# An antibody at a helical site on a DnaA N-terminal domain

An exposed leucine stood at the start of a short target helix, with its backbone open to hydrogen bonding. It belonged to a bacterial DnaA N-terminal domain-containing protein, and the binder was an antibody Fv with a heavy chain (HC) and a light chain (LC).

Target sequence: MSSESSKGNNPVLWEKLLNELEDKLQLGLLDRLRRVAAYHFEGDILILEPGTDQDREYFKGKAINQTLRLFAEKVAKVEKVRID

Starting binder: VH: QVQLQQSDAELVKPGASVKISCKASGYDLTGEDVHWVKQKPEQGLEWIGYIYISKNKPKYNEKFKGKATLTADKSSSTAYMQLNSLTSEDSAVYFCKMGLLDYWGQGTTLTVSS VL: DIVMTQSQKFMSTSLGNRVSVTCKASQNVYKFFAWFQQKPGQSPKTLIYSASYRDSGVPDRFTGSGSGTDFTLTINNVQSEDLAEYFCQQQYIMPLTFGGGTKLEIK

A model of the two together, with the target as the first chain:
């Protein structure tokens, strides 16, 4: 259950993405996603405002960004994850 | 440069337990998932599970539930794997690895002999 | 569990040649898939993540392709240091599973 479901423009799709990650792979990625300051789905781009500068650097890692993009593509037809 | 340092090789008797450690130098593991992998000669690689160190929260391959226990010490940024009720089938090299990053431990050789 | 099959356990080639290592998943893993290299006496090293992306420091003569169930690692202009065993791994559904490996020998 998310405590801040209004951090972005599509809470249903956001929760679907988080649920897709739940119990499948990486809890470190999931926890960082749950604590973003904001998210936005804009066309085929998912935009994240990370919760901390450390999380920002984590999300900008190529392997991590591509893994998140793959889950987002599967769930929401996202082609790119942008970190603001 | 990040390196995962594992504890030294172990030679143990059947029925014993062993605890293998995995710690990063120059990197804080607390925000990471640490995976454990078993490698036997001629039998390839098997994924044992991972632990999210920040919350000491493990996930297991069902095959290894009861055999392996994954724990972490957040204050020392160290992951641990305990192997119980050892048999010769547990003789292998065991690796730790950070989840999405390509940092592997050097491997810990476990030999279980009568 | 998702079974990862590398049908060729051994491959032999000459310096400068092109080789392809294949891996088949028993069900769709999309692009949640990696290739690893393990040289004798060493830990595995990631070559390719997300099916087609080279990890840092990996020469561009290594390329990964495929999605879904059929994946290929292509090594162009094979060098002597490519003597190793190559493993695939699906990273989609727990338990994460590896292929049985392909040992590349260089004549």
């Amino acid at each position: 259950m998310s405590s801040e479901s209004s951090k972005g423009n599509n809470p249903v799709l956001w929760e679907k993405l988080l649920n897709e990650l739940e119990d499948k792979l990486q809890l470190g990625l999931l926890d960082r996603l749950r604590r973003v300051a904001a998210y936005h789905f804009e066309g085929d781009i998912l935009i994240l405002e990370p919760g901390t500068d450390q999380d920002r650097e984590y999300f900008k890692g190529k392997a991590i960004n591509q893994t998140l993009r793959l889950f987002a593509e599967k769930v929401a037809k996202v082609e790119k994850v942008r970190i603001d | 440069q990040v390196q995962l340092q594992q504890s030294d090789a172990e030679l143990v008797k059947p029925g014993a337990s062993v605890k293998i450690s995995c710690k990063a130098s120059g990197y804080d593991l607390t925000g990471e998932d640490v995976h454990w992998v078993k490698q036997k000669p001629e039998q390839g690689l098997e994924w044992i599970g991972y632990i999210y160190i920040s919350k000491n929260k493990p996930k297991y391959n069902e095959k290894f539930k009861g055999k392996a226990t994954l724990t972490a010490d957040k204050s020392s940024s160290t992951a641990y794997m305990q192997l119980n009720s050892l048999t010769s089938e547990d003789s292998a090299v065991y690796f730790c690895k950070m989840g999405l990053l390509d940092y592997w431990g050097q491997g810990t050789t476990l030999t279980v002999s009568s | 569990d998702i079974v990862m099959t590398q049908s060729q356990k051994f491959m032999s080639t000459s310096l400068g040649n092109r080789v392809s290592v294949t891996c088949k998943a028993s069900q769709n893993v999309y692009k949640f898939f990696a290739w690893f290299q393990q040289k004798p006496g060493q830990s595995p090293k990631t070559l390719i993540y997300s099916a087609s992306y080279r990890d840092s420091g990996v020469p561009d003569r290594f390329t990964g392709s495929g999605s879904g169930t059929d994946f290929t690692l292509t090594i162009n202009n094979v060098q002597s240091e490519d003597l190793a065993e190559y493993f695939c791994q699906q990273q989609y559904i727990m338990p994460l599973t590896f292929g049985g490996g392909t040992k590349l020998e260089i004549k």

All structures and changes in binding came from computation, with nothing measured. Numbering ran sequentially along each chain. Each trial was compared with the parent sequence, the best design up to that point.

## The L27 helix and its surroundings

Trial 1 combined HC Y52K, LC F32W and LC Y49F, and predicted binding was greatly reduced. HC Y52 had covered that leucine, target L27, along with G28, and hydrogen-bonded to D31. LC F32 had rested on target L70 and F71, and LC Y49 on K62, A63 and Q66. The variant could not be placed reliably, leaving the cause unresolved.

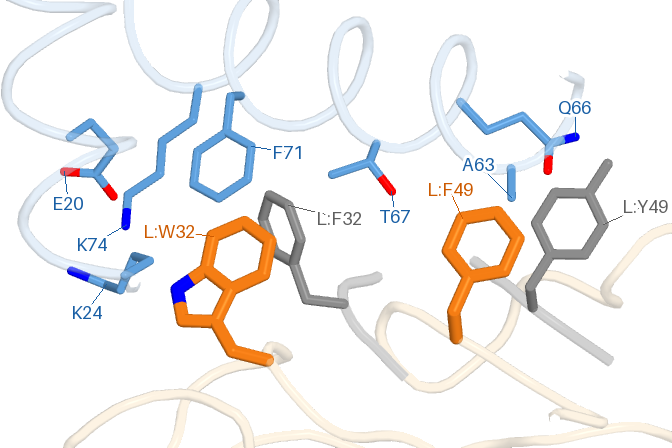
LC Y49F and F32W near target A63, Q66, T67 and F71, with old side chains gray, new ones orange and target residues blue. Only one of the repeated predictions is pictured each time, with dashes for its possible hydrogen bonds; the discussion ignores those that don't recur across predictions.

Trial 2, with HC D33E, HC G99A and LC Y30N, was expected to give a weaker binder. HC E33 kept the aspartate's hydrogen bonds to the backbone of target L27 and G28 but lost its close fit against Q26 and L27. HC A99 gave up a faint touch on target Q26, and LC N30 left target K74. Any of these losses could have mattered.

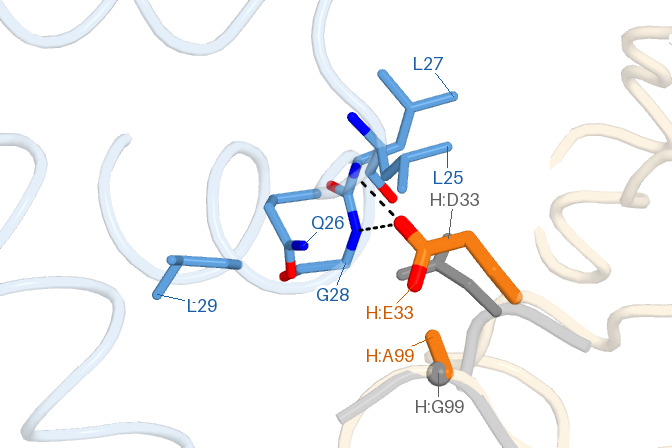
HC D33E and G99A beside target Q26, L27 and G28.

In trial 3, HC K59P, LC Y30R and LC L96Y came out far behind in the prediction. The original residues had, respectively, formed a salt bridge with target D23, leaned on K74 and touched L25. No dependable structure emerged to show which replacement hurt.

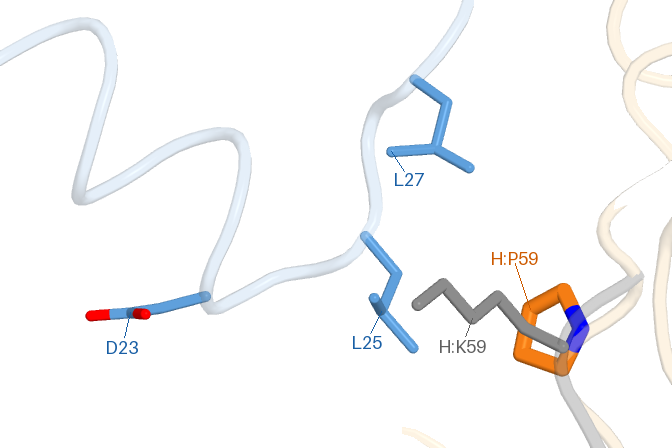
HC K59P near target D23, L25 and L27.

Trial 4 made HC K55R alone, and predicted binding was essentially unchanged. Arginine preserved the salt bridge to target D31, suggesting that either positive side chain served. The parent sequence was retained.

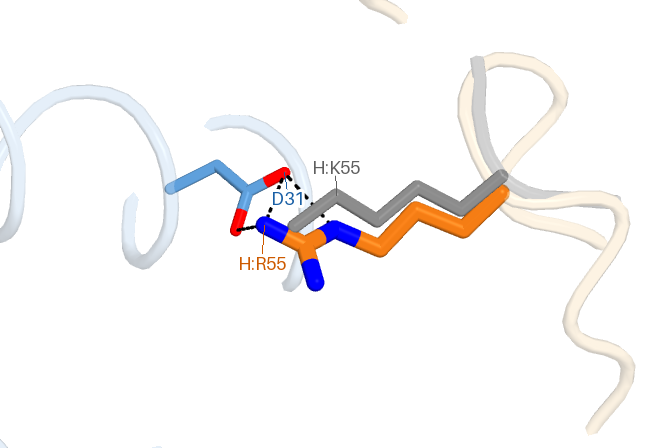
HC K55R beside target D31.

Trial 5 introduced HC E32D, HC D33N and LC K31I, and was far less likely to bind, by the model. HC E32 had paired with target R32, and LC K31 had lain against target L70. Shortening the glutamate may have strained its salt bridge, while neutral HC N33 may have held the backbone less well, but the variant's placement was too uncertain to tell.

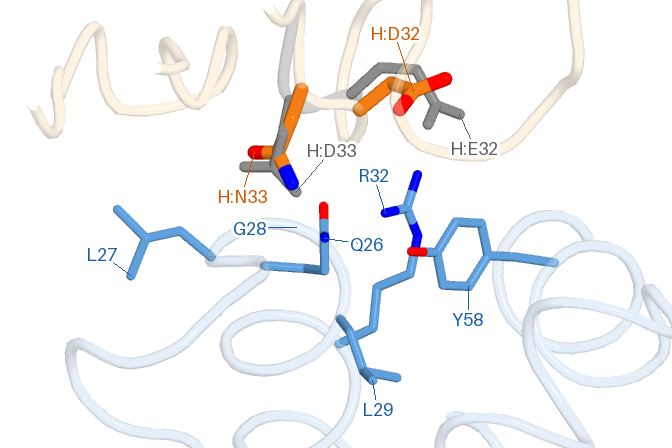
HC D33N and E32D, laid onto the earlier design's pose, near target L27, G28 and R32.

With HC Y52M, HC K57R and LC Q91I, trial 6 was expected to yield a much weaker binder. HC K57 had flanked target L27, and LC Q91 had grazed target L25. Methionine lacked the ring and hydroxyl that HC Y52 offered to target L27 and D31, a plausible cost, although no trustworthy complex was obtained.

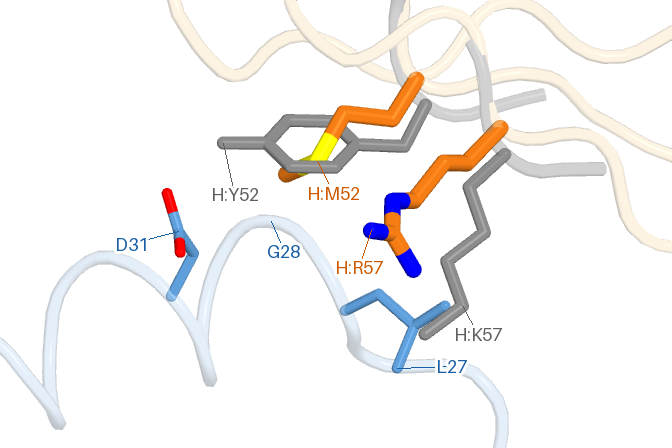
HC Y52M and K57R near target L27, G28 and D31.

Trial 7 joined HC D33N to LC F32L and Y53S, and predicted binding fell sharply. These altered the backbone-binding aspartate, the ring over target L70 and F71, and a tyrosine against target Q66. The new contacts could not be established.

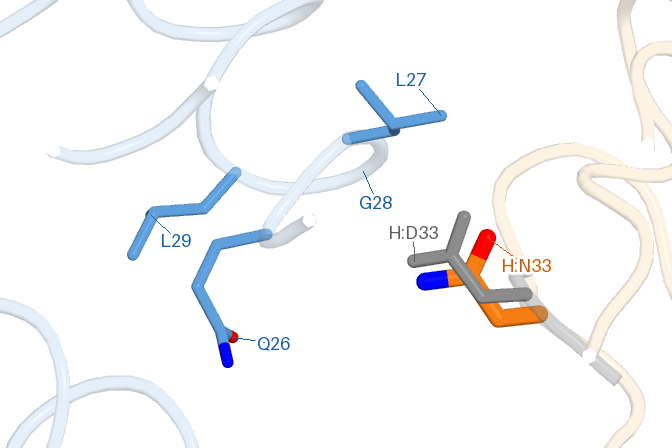
HC D33N beside target Q26, L27, G28 and L29.

## The L70 and F71 patch

Trial 8 carried HC K59H, LC K31I and LC F32M, which together were predicted to be harmful. HC H59 traded the salt bridge with target D23 for contact with L27. LC I31 left target L70, and LC M32 lay on target T67 and L70 without reaching F71. A new salt bridge between LC D55 and target K62 apparently did not offset these shifts and looser contact with target L27, A63 and T67 elsewhere.

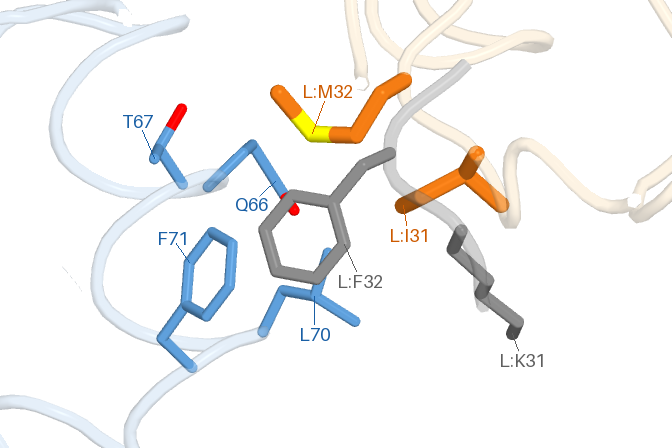
LC F32M and K31I near target Q66, T67, L70 and F71.

Trial 9 made LC F32L alone, and predicted binding was improved. Leucine still covered target L70 and F71, and LC Y92 now reached F71 too. The smaller hydrophobic side chain may have made room for that tyrosine. This became the parent sequence, and the result pointed to the other replacements, or their combination with it, as the trouble in trial 7.

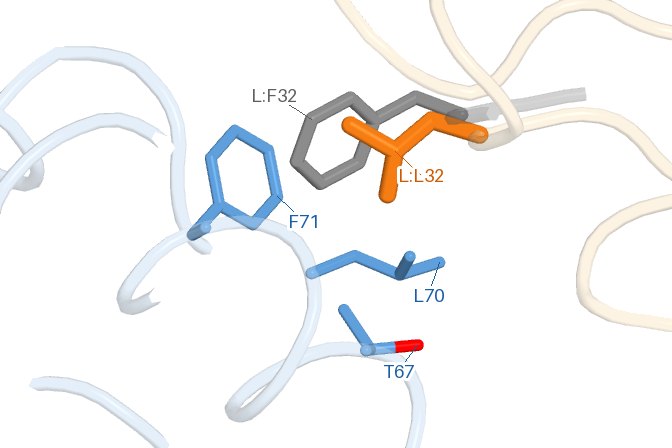
LC F32L beside target T67, L70 and F71.

## The surface from Q26 to T67 and its edges

In trial 10, HC K59G, HC L100N and LC Y30F made the design much less likely to bind, by the model. In this parent, HC K59 touched target L27, LC Y30 touched target K74, and HC L100 sat against target Q26, I64 and T67. Polar asparagine may have suited that partly hydrophobic surface poorly, though no reliable structure supported the inference.

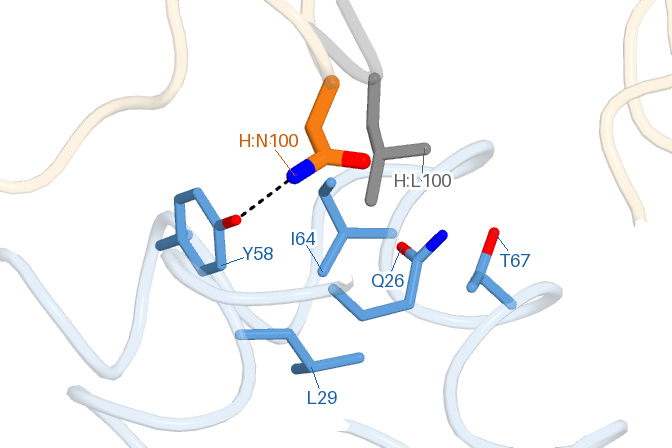
HC L100N near target Q26, L29, I64 and T67.

Trial 11 repeated HC K55R on the newer parent, and it was again predicted to be harmless. The salt bridge to target D31 persisted, and the replacement was not adopted.

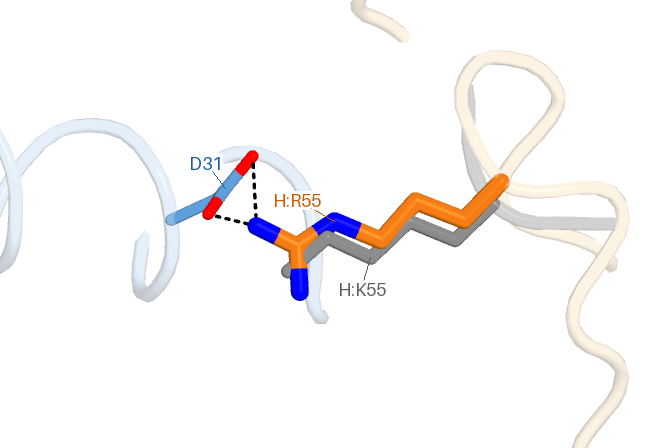
HC K55R next to target D31.

HC G99Q, in trial 12, came out behind in the prediction. Like glycine, glutamine only brushed target Q26, while LC L32 gained contact with target T67. These contacts did not explain the decline.

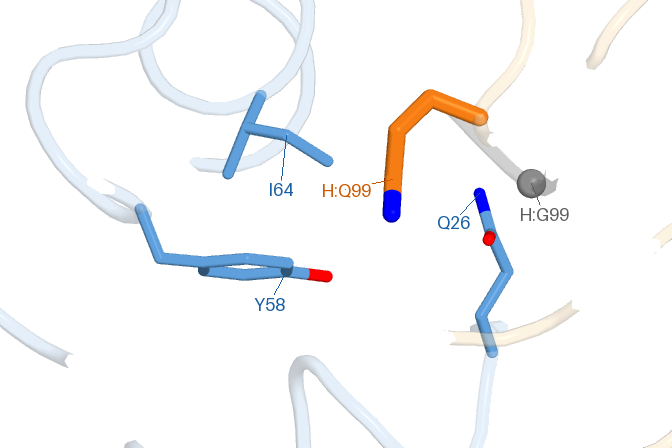
HC G99Q near target Q26, Y58 and I64.

Trial 13 combined HC Y50M, K59G and L100F, and was expected to give a stronger binder. HC M50 lost the tyrosine's hydrogen bond to the target L27 backbone but lay against both L25 and L27, a pair suited to a flexible nonpolar chain. HC G59 withdrew from target L27, and HC F100 kept target Q26 and T67 but lost I64. No single replacement could be credited, and all three entered the parent sequence.

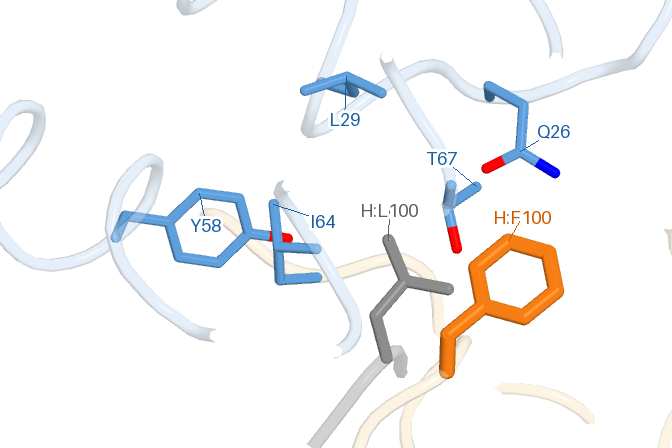
HC L100F among target Q26, L29, I64 and T67.

Trial 14 brought HC K55R, HC F100L and LC Y30R, and came out ahead in the prediction. The restored HC L100 met target L29, I64 and T67, perhaps fitting more deeply than the ring. HC R55 kept the bridge to target D31, still close to the like charge of R34, and LC R30 lay along target K74. HC E32 gained a hydrogen bond and close contact with target Y58, while HC M50 lost target L27. The individual contributions remained unknown, and the set became the parent sequence.

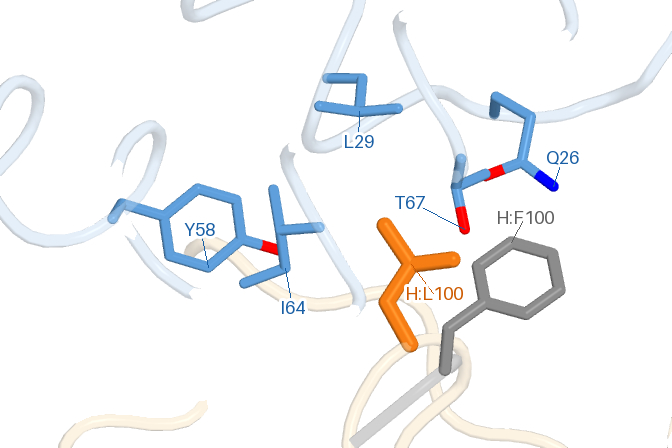
HC F100L among target L29, Y58, I64 and T67.

## The K24 and K74 rim

Trial 15 made LC L32I, Y92F and I93L, and predicted binding dropped steeply. LC I32 still covered target L70 and F71, and LC L93 still skimmed target K24. LC F92, lacking the hydroxyl, kept target K74 but lost K24, and HC E32 sat less closely against target Y58. Such modest changes did not readily account for so large a loss.

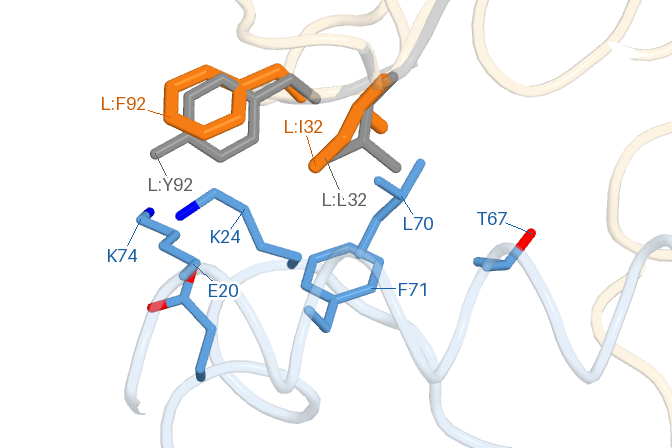
LC Y92F and L32I near target K24, L70, F71 and K74.

## The L27 backbone and the I64 surface

In trial 16, HC D33N, HC Y52F and LC R30E were predicted to be very harmful. They removed the charge facing the target L27 and G28 backbone, deleted the hydroxyl bonded to target D31, and reversed the charge beside target K74. The complex was too uncertain to separate these effects.

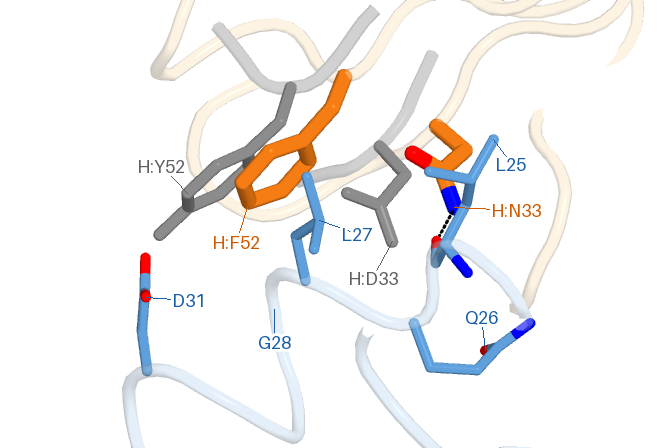
HC Y52F and D33N near target L27, G28 and D31.

Trial 17, with HC D33Y, HC L101I and LC Y53F, was expected to produce a far weaker binder. HC L101 had touched target I64, and LC Y53 target Q66. A bulky ring probably could not reproduce the backbone hydrogen bonds of HC D33, but no credible arrangement was found to confirm this.

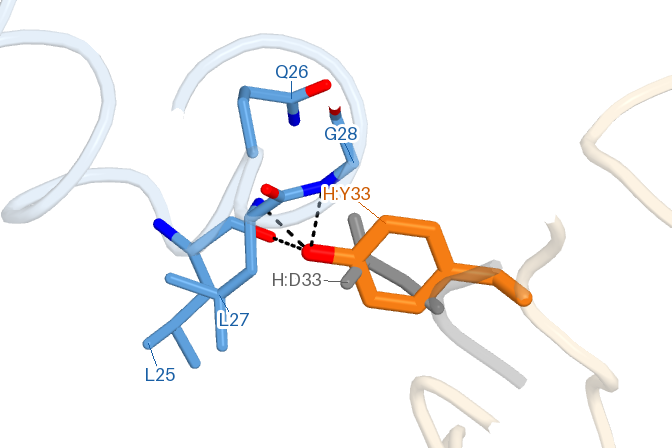
HC D33Y beside target L25, Q26, L27 and G28.

Trial 18 made HC L100I alone and left predicted binding about the same. Isoleucine kept target L29, I64 and T67 and added A63, while LC R30 formed a salt bridge with target E73. The added contacts brought no evident benefit, and the parent sequence stayed.

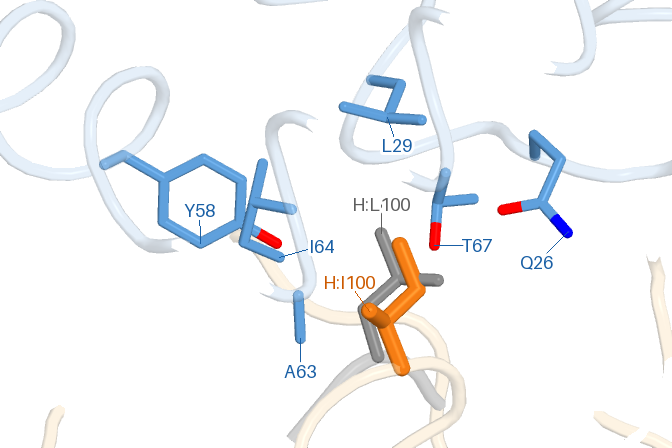
HC L100I among target L29, A63, I64 and T67.

## What the predictions favored at this site

The best design came from trial 14 and carried HC Y50M, K55R and K59G with LC Y30R and F32L. Its interface was modelled with confidence, and it was far more likely to bind than the start, by the model.

Final binder: VH: QVQLQQSDAELVKPGASVKISCKASGYDLTGEDVHWVKQKPEQGLEWIGMIYISRNKPGYNEKFKGKATLTADKSSSTAYMQLNSLTSEDSAVYFCKMGLLDYWGQGTTLTVSS VL: DIVMTQSQKFMSTSLGNRVSVTCKASQNVRKLFAWFQQKPGQSPKTLIYSASYRDSGVPDRFTGSGSGTDFTLTINNVQSEDLAEYFCQQQYIMPLTFGGGTKLEIK

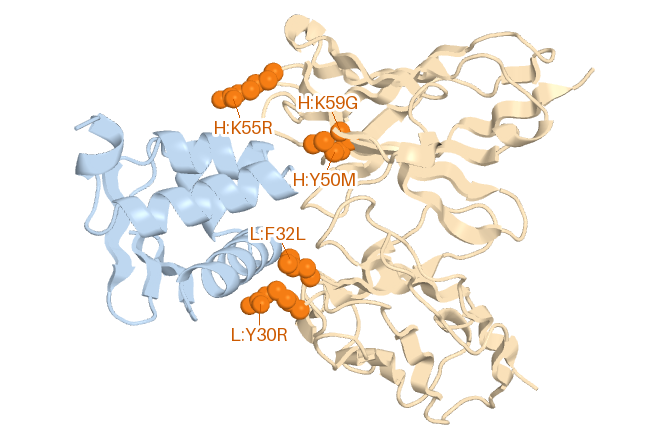
The whole final complex, with the target pale blue, the binder pale orange and side chains differing from the start as orange spheres.

Around target L27, the predictions favored HC D33 for the exposed backbone and HC Y52 for covering the leucine and bonding to D31. Every trial that changed either fell behind, though always with other replacements present. HC E32 paired with target R32 and Y58, and either lysine or arginine at HC 55 served target D31.

The hydrophobic patches suited moderate aliphatic side chains. Leucine at LC 32, over target L70 and F71, gave the only isolated predicted gain. Leucine and isoleucine were equivalent at HC 100, against target L29, I64 and T67, and HC M50 was accommodated beside target L25.

The predictions argued against glutamine in place of HC G99. Less certainly, they discouraged a polar residue at HC 100, tryptophan, methionine or isoleucine at LC 32, and removal of the LC Y92 hydroxyl at the rim formed by target K24 and K74.